Researcher: The target is a PIN domain-containing protein from Actinomycetota. Where does the binder sit on it?

Modeller: On a mostly helical surface, with hydrophobic side chains bordered by polar and charged ones. The structures and outcomes here are all computed predictions, with no measurements behind them.

Researcher: The target sequence is: MYVFDPSALIALFRGNEKAFDLMREADAGQLQLIFPAVAVAEANSFIQASESAWEPVLMGRIECTPLTAHVAITVGPWPGDLAVRHVVYESRAVRCDIATLEPDRYRPWSVPLLLL

The starting minibinder, 81 residues long, is: MKKVEEIVQKIDRKLNIEAVDEMYEVVVKKIEKGEDVERYSLLKDALIEFKDALKNSKDKDQIKFVYNSLYLIAKALLENQ

A model of the two together, with the target as the first chain:
């Protein structure tokens, strides 16, 4: 099980092989992926892909987790960008690694990382 | 059916425009039968976008994403026969 951060989602849309290998495992039912909603929003601010272009990515064994009121209240006092805070929250809640190309964003957090 | 299996084989070796057209026909028939219309409507539009990208894009990274996405679509169609 892995949480994708914005950099991992952007990389997926740019044909990154490691990211796509994880997608194939998820599509085969061998792996669960978590896409925090704020990470999706940050990624799509750069990608600007249509909802249709996202559908092949989302239709596998992917959980898109919302930023609920409870989660927002929990992460609100935390430092850093909102997308990073949402990613860290979901990683800790499920106890899984964060798939990322930007490990330096997580230096304050002491969270486990998968470098893509 | 054998048609969906042929689409997967084309993807495993190399995708081409004919494979996209074949997937499009399958998706349209799913919509006509009323099967998961919201999902298949998104996939129908994705196939249109991806076919255009295969014809016209000069961005190799975009083409890699399109190739990967077409693989996922074809596999989903095979599994939902």
């Amino acid at each position: 099980m892995y949480v994708f951060d914005p950099s991992a989602l952007i990389a997926l849309f740019r044909g990154n092989e490691k990211a796509f290998d994880l997608m194939r495992e998820a599509d085969a039912g061998q792996l669960q992926l978590i896409f925090p909603a704020v990470a999706v929003a940050e990624a799509n601010s750069f990608i600007q892909a249509s909802e249709s272009a996202w559908e092949p990515v989302l239709m596998g064994r992917i959980e898109c987790t919302p930023l609920t009121a409870h989660v927002a209240i929990t992460v609100g006092p935390w430092p850093g960008d909102l997308a990073v805070r949402h990613v860290v929250y979901e990683s800790r809640a499920v106890r899984c690694d964060i798939a990322t190309l930007e490990p330096d964003r997580y230096r304050p957090w002491s969270v486990p990382l998968l470098l893509l | 059916m054998k048609k969906v299996e042929e689409i997967v084989q084309k993807i495993d070796r190399k995708l081409n425009i004919e494979a996209v057209d074949e997937m499009y026909e399958v998706v349209v028939k799913k919509i006509e039968k009323g099967e998961d219309v919201e999902r298949y409507s998104l996939l129908k539009d994705a196939l249109i976008e991806f076919k255009d990208a295969l014809k016209n894009s000069k961005d190799k990274d975009q083409i890699k994403f399109v190739y990967n996405s077409l693989y996922l679509i074809a596999k989903a169609l095979l599994e939902n026969q």

Say we put A46V and N68K into the binder. Gain, loss, or no real change in binding?

Modeller: A large predicted loss. On binder helix 2, Val46 keeps alanine's contact with target Ser52 and adds Glu55 and Pro56, while binder Leu42 and Leu43 lose contacts. On helix 3, Lys68 still meets target Phe20 and gains a salt bridge to Glu17, but lies near positively charged Arg24. Crowding or repulsion could be responsible. The start remains the running best.

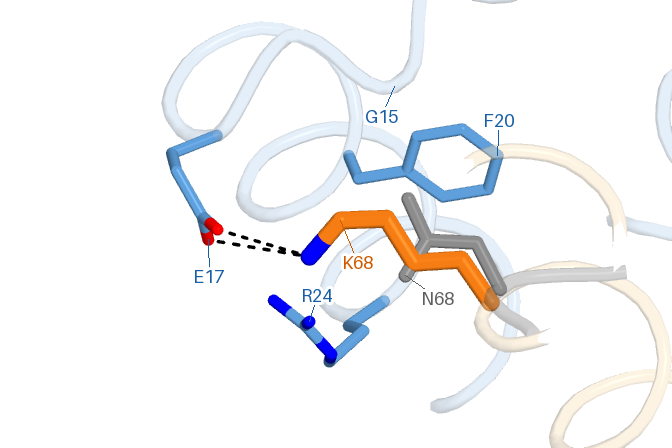
N68K beside target Gly15, Glu17, Phe20 and Arg24, with the old side chain gray, the new orange and target residues blue. These views use one predicted model apiece and draw its polar contacts as dashes; the text goes by what most predictions agree on, which may be fewer bonds.

Researcher: Do V4M and A76H leave binding better or worse?

Modeller: Better, by prediction, so both carry forward. Binder position 4, on helix 1, has no lasting target contact before or after. His76 rests against target Met59 as alanine did. Its ring may cover that side chain more fully, but neither edit can be credited alone.

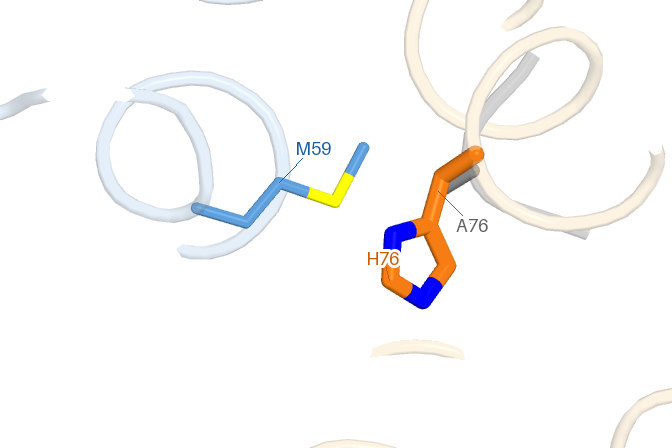
A76H beside target Met59.

Researcher: Does F50Y with N68R improve binding, or is it a liability?

Modeller: It's a severe predicted liability. Binder Phe50 lay against target Ala53 and Pro56, while binder Asn68 touched target Phe20 and hydrogen-bonded to Arg24. The variant cannot be placed reliably, so repulsion between arginines is only a possibility.

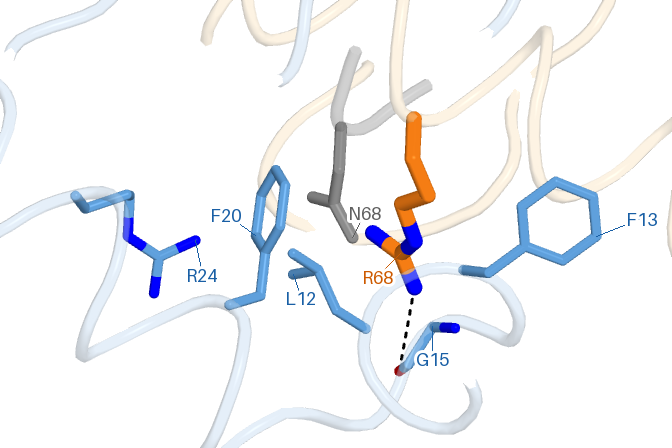
N68R with target Phe13, Phe20 and Arg24.

Researcher: Is binding diminished in the D45A, F65M variant?

Modeller: Yes, predicted binding falls sharply, and the bound arrangement is uncertain. Binder Asp45 only grazed target Ser52, whereas binder Phe65 nestled among target Phe13, Phe20 and Val57. Flexible methionine may replace that flat ring poorly.

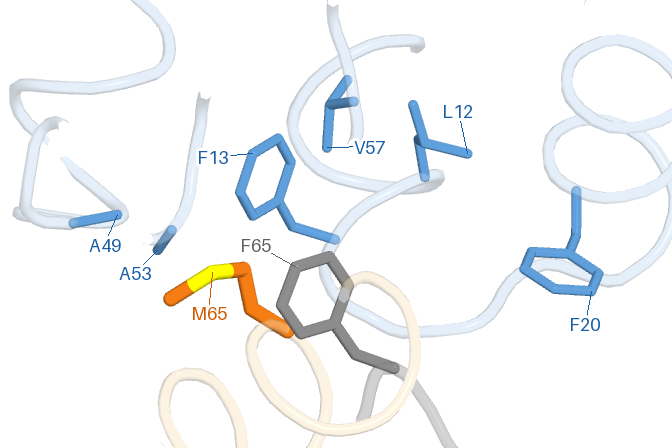
F65M with target Phe13, Phe20 and Val57.

Researcher: Would F65P with L72Q bind more tightly or more loosely than the running best?

Modeller: Far more loosely, the prediction says, with no dependable placement. Proline removes the aromatic ring and can distort a helix, while glutamine replaces a leucine that leaned on target Asp27. Either could contribute.

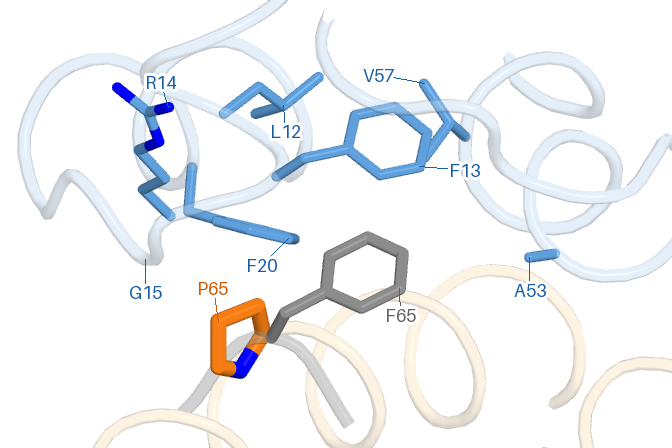
F65P laid onto the earlier design's pose, with target Phe13, Phe20 and Val57.

Researcher: Suppose we introduce E5Q and D45E. Gain, loss, or no real change?

Modeller: No real predicted change, so neither is kept. Binder position 5 still has no stable target partner, and Glu45, despite its extra length, skims target Ser52 just as aspartate did.

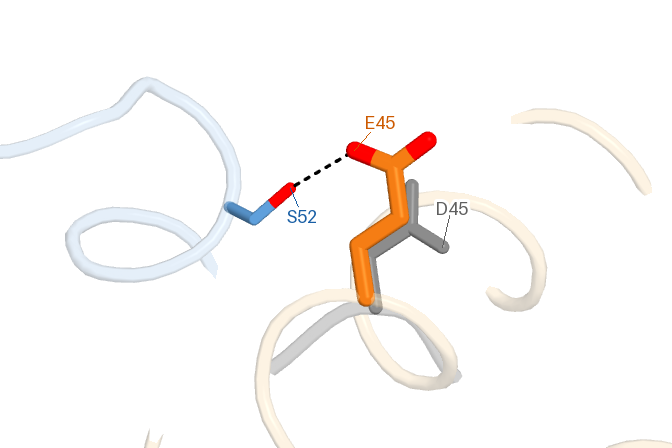
D45E beside target Ser52.

Researcher: Tell me whether L43V with F50A binds better or worse.

Modeller: Neither; modelled binding looks about equal, and the running best stands. Binder Leu43 reached target Glu55, Pro56 and Met59; valine keeps only Met59. Ala50 gives up the ring's contacts. New contacts, from binder Ala46 to target Pro56 and binder Tyr71 to target Phe20, may compensate.

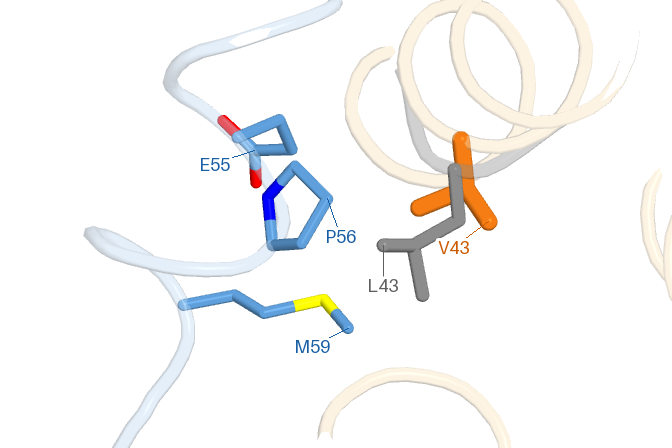
L43V with target Glu55, Pro56 and Met59.

Researcher: Is L42N with F50W an improvement or a liability?

Modeller: Neither; it's computed as neutral and isn't kept. Binder Leu42 touched target Glu51, Ser52 and Glu55. Asparagine loses Glu51 but hydrogen-bonds to Glu55, plausibly a fair exchange on this polar edge. Binder Trp50 retains target Ala53 but loses Pro56.

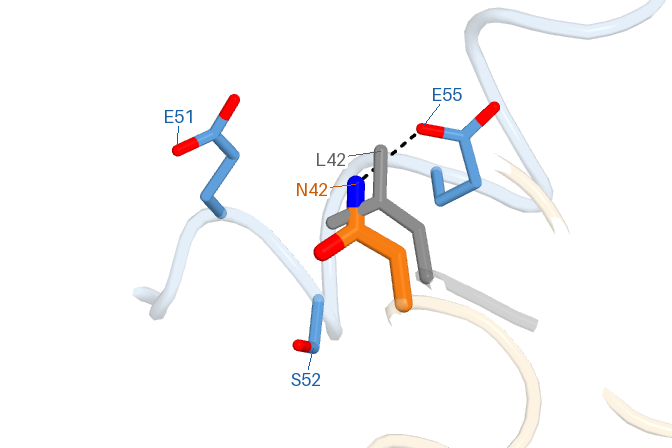
L42N with target Glu51, Ser52 and Glu55.

Researcher: Do R39N and F50G diminish binding?

Modeller: Yes, greatly, in the prediction. Binder Arg39 formed a salt bridge with target Glu55, which the shorter, neutral asparagine hardly reaches. Gly50 loses the ring's contacts and may loosen binder helix 2. Their effects cannot be separated.

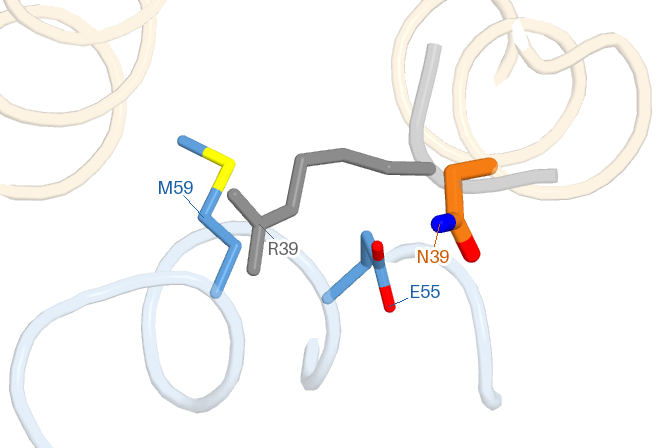
R39N with target Glu55 and Met59.

Researcher: Would the E49L, S69A variant hold more tightly or more loosely?

Modeller: It is expected to hold much more loosely. Binder Glu49 hydrogen-bonded to target Ser50, and binder Ser69 sat against target Pro56. Leucine's side chain cannot make that bond, a plausible cost, though the variant's placement is too uncertain to read.

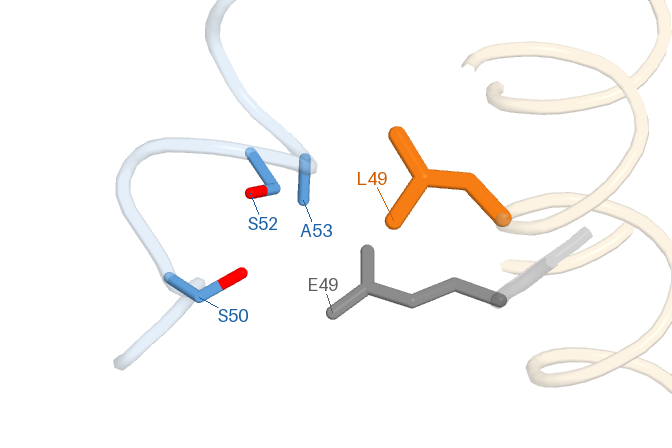
E49L with target Ser50, Ser52 and Ala53.

Researcher: Say we make F65L and N68S. Gain, loss, or no real change?

Modeller: A large computed loss, with no trustworthy bound structure. Leucine is hydrophobic but may fit target Phe13, Phe20 and Val57 less well than the ring did. Serine may also fall short of asparagine's hydrogen bond to target Arg24.

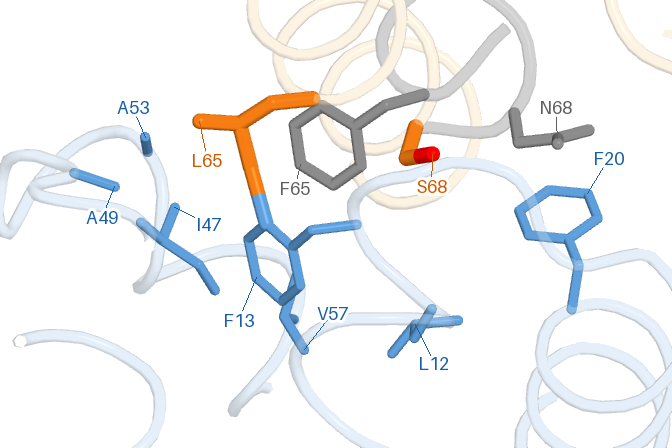
F65L and N68S with target Phe13, Phe20 and Val57.

Researcher: Do L43A and F50L leave it better or worse than the running best?

Modeller: Far worse, as modelled. Binder Ala43 keeps only target Met59, and binder Leu50 just brushes target Pro56. Binder Glu49 also switches its hydrogen bond from target Ser50 to Ser52. Since L43V with F50A shed similar packing harmlessly, the lost packing doesn't fully explain this.

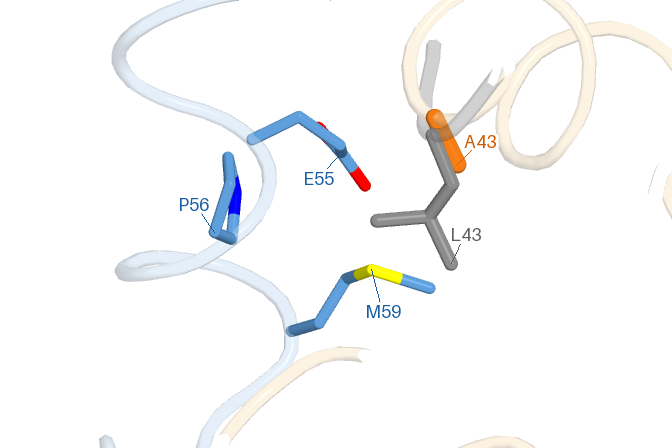
L43A with target Glu55, Pro56 and Met59.

Researcher: Does F65Q with N68E help binding, or is it a liability?

Modeller: It's predicted to be a major liability, and the new contacts are unresolved. Polar glutamine probably suits the hydrophobic patch around target Phe13 poorly. Glutamate could in principle pair with target Arg24, but it does not rescue this variant.

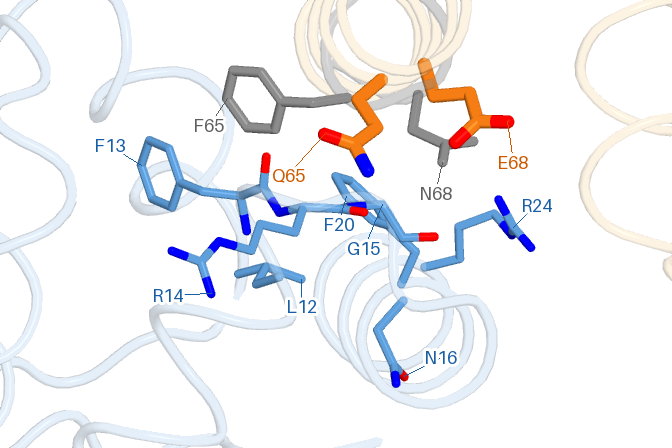
F65Q and N68E laid onto the earlier design's pose, with target Phe13, Phe20 and Arg24.

Researcher: Is binding diminished with A19L and K75R?

Modeller: No; predicted binding is enhanced, and both edits join the running best. Binder Arg75 keeps lysine's salt bridge to target Asp27, and its guanidinium group may pair more favorably. Binder position 19 makes no consistent target contact either way, though leucine might stabilize the fold. Either edit could account for the gain.

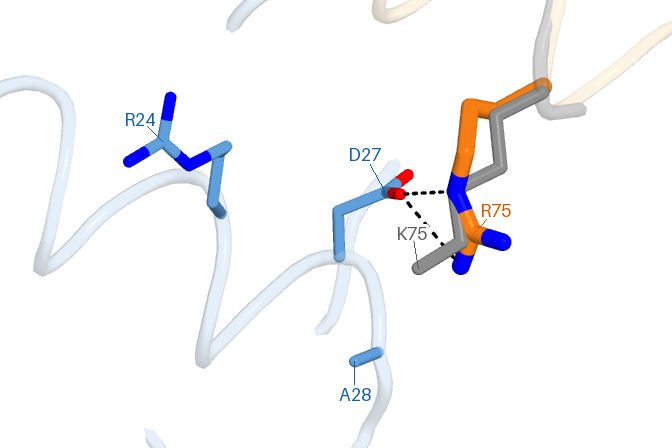
K75R with target Arg24, Asp27 and Ala28.

Researcher: Would L42I with R75K bind more tightly or more loosely than that?

Modeller: More loosely, by prediction. Branched Ile42 loses leucine's contact with target Glu51, and binder Leu43 comes off target Pro56. Binder Lys75 retains the salt bridge to target Asp27 and adds a hydrogen bond to its backbone, so the contacts give no clear reason to blame lysine.

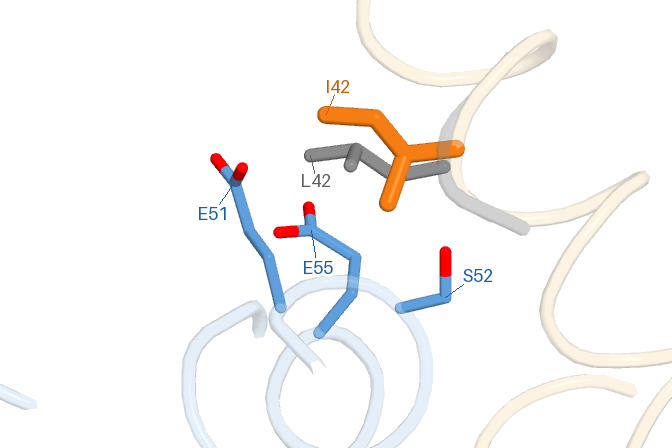
L42I with target Glu51, Ser52 and Glu55.

Researcher: Suppose we add D45E and K64R. Gain, loss, or no real change?

Modeller: No real change is predicted, and neither is kept. Binder Glu45 again grazes target Ser52, while binder Arg64 lies against target Gly15 as lysine did. Neither finds a new partner.

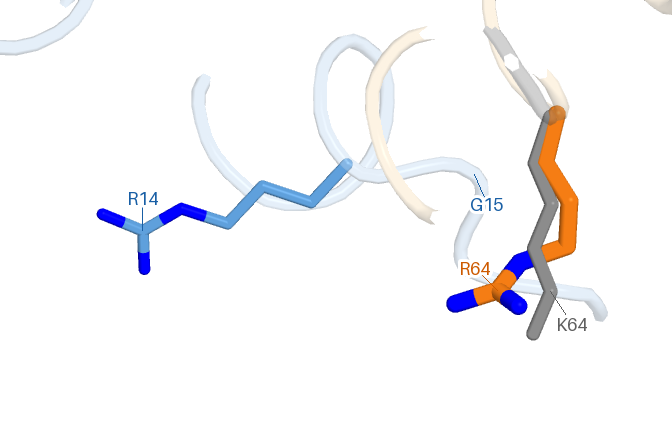
K64R with target Arg14 and Gly15.

Researcher: Which design comes out best overall?

Modeller: The one carrying V4M, A19L, K75R and A76H. It is predicted to bind better than the start, with a confidently modelled interface.

Its sequence is: MKKMEEIVQKIDRKLNIELVDEMYEVVVKKIEKGEDVERYSLLKDALIEFKDALKNSKDKDQIKFVYNSLYLIARHLLENQ

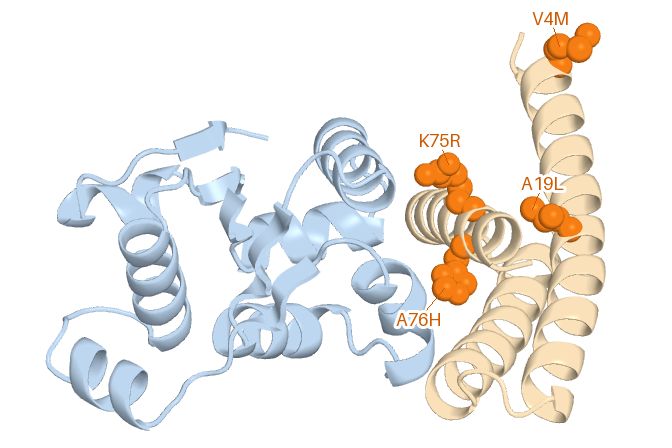
The final complex, target pale blue and binder pale orange, with side chains that differ from the start as orange spheres.

Researcher: What does this target want from a binder?

Modeller: The predictions favor hydrophobic packing from helices 2 and 3, flanked by polar pairings. On helix 3, that means aromatic Phe65 against target Phe13 and Val57, neutral Asn68 by target Phe20, positive Arg75 opposite target Asp27, and His76 over target Met59. On helix 2, they favor positive Arg39 opposite target Glu55, Glu49 accepting a hydrogen bond from target Ser50, and a medium hydrophobic side chain at binder position 43 near target Met59.

Binder position 50 accepts alanine or tryptophan in some pairings, and positions 45 and 64 tolerate swaps that preserve charge. The predictions argue against replacing binder Phe65, putting positive charge near target Arg24, removing those polar pairings, or placing glycine or proline in the contacting helices. Because the edits come in pairs, each single-position preference remains an inference.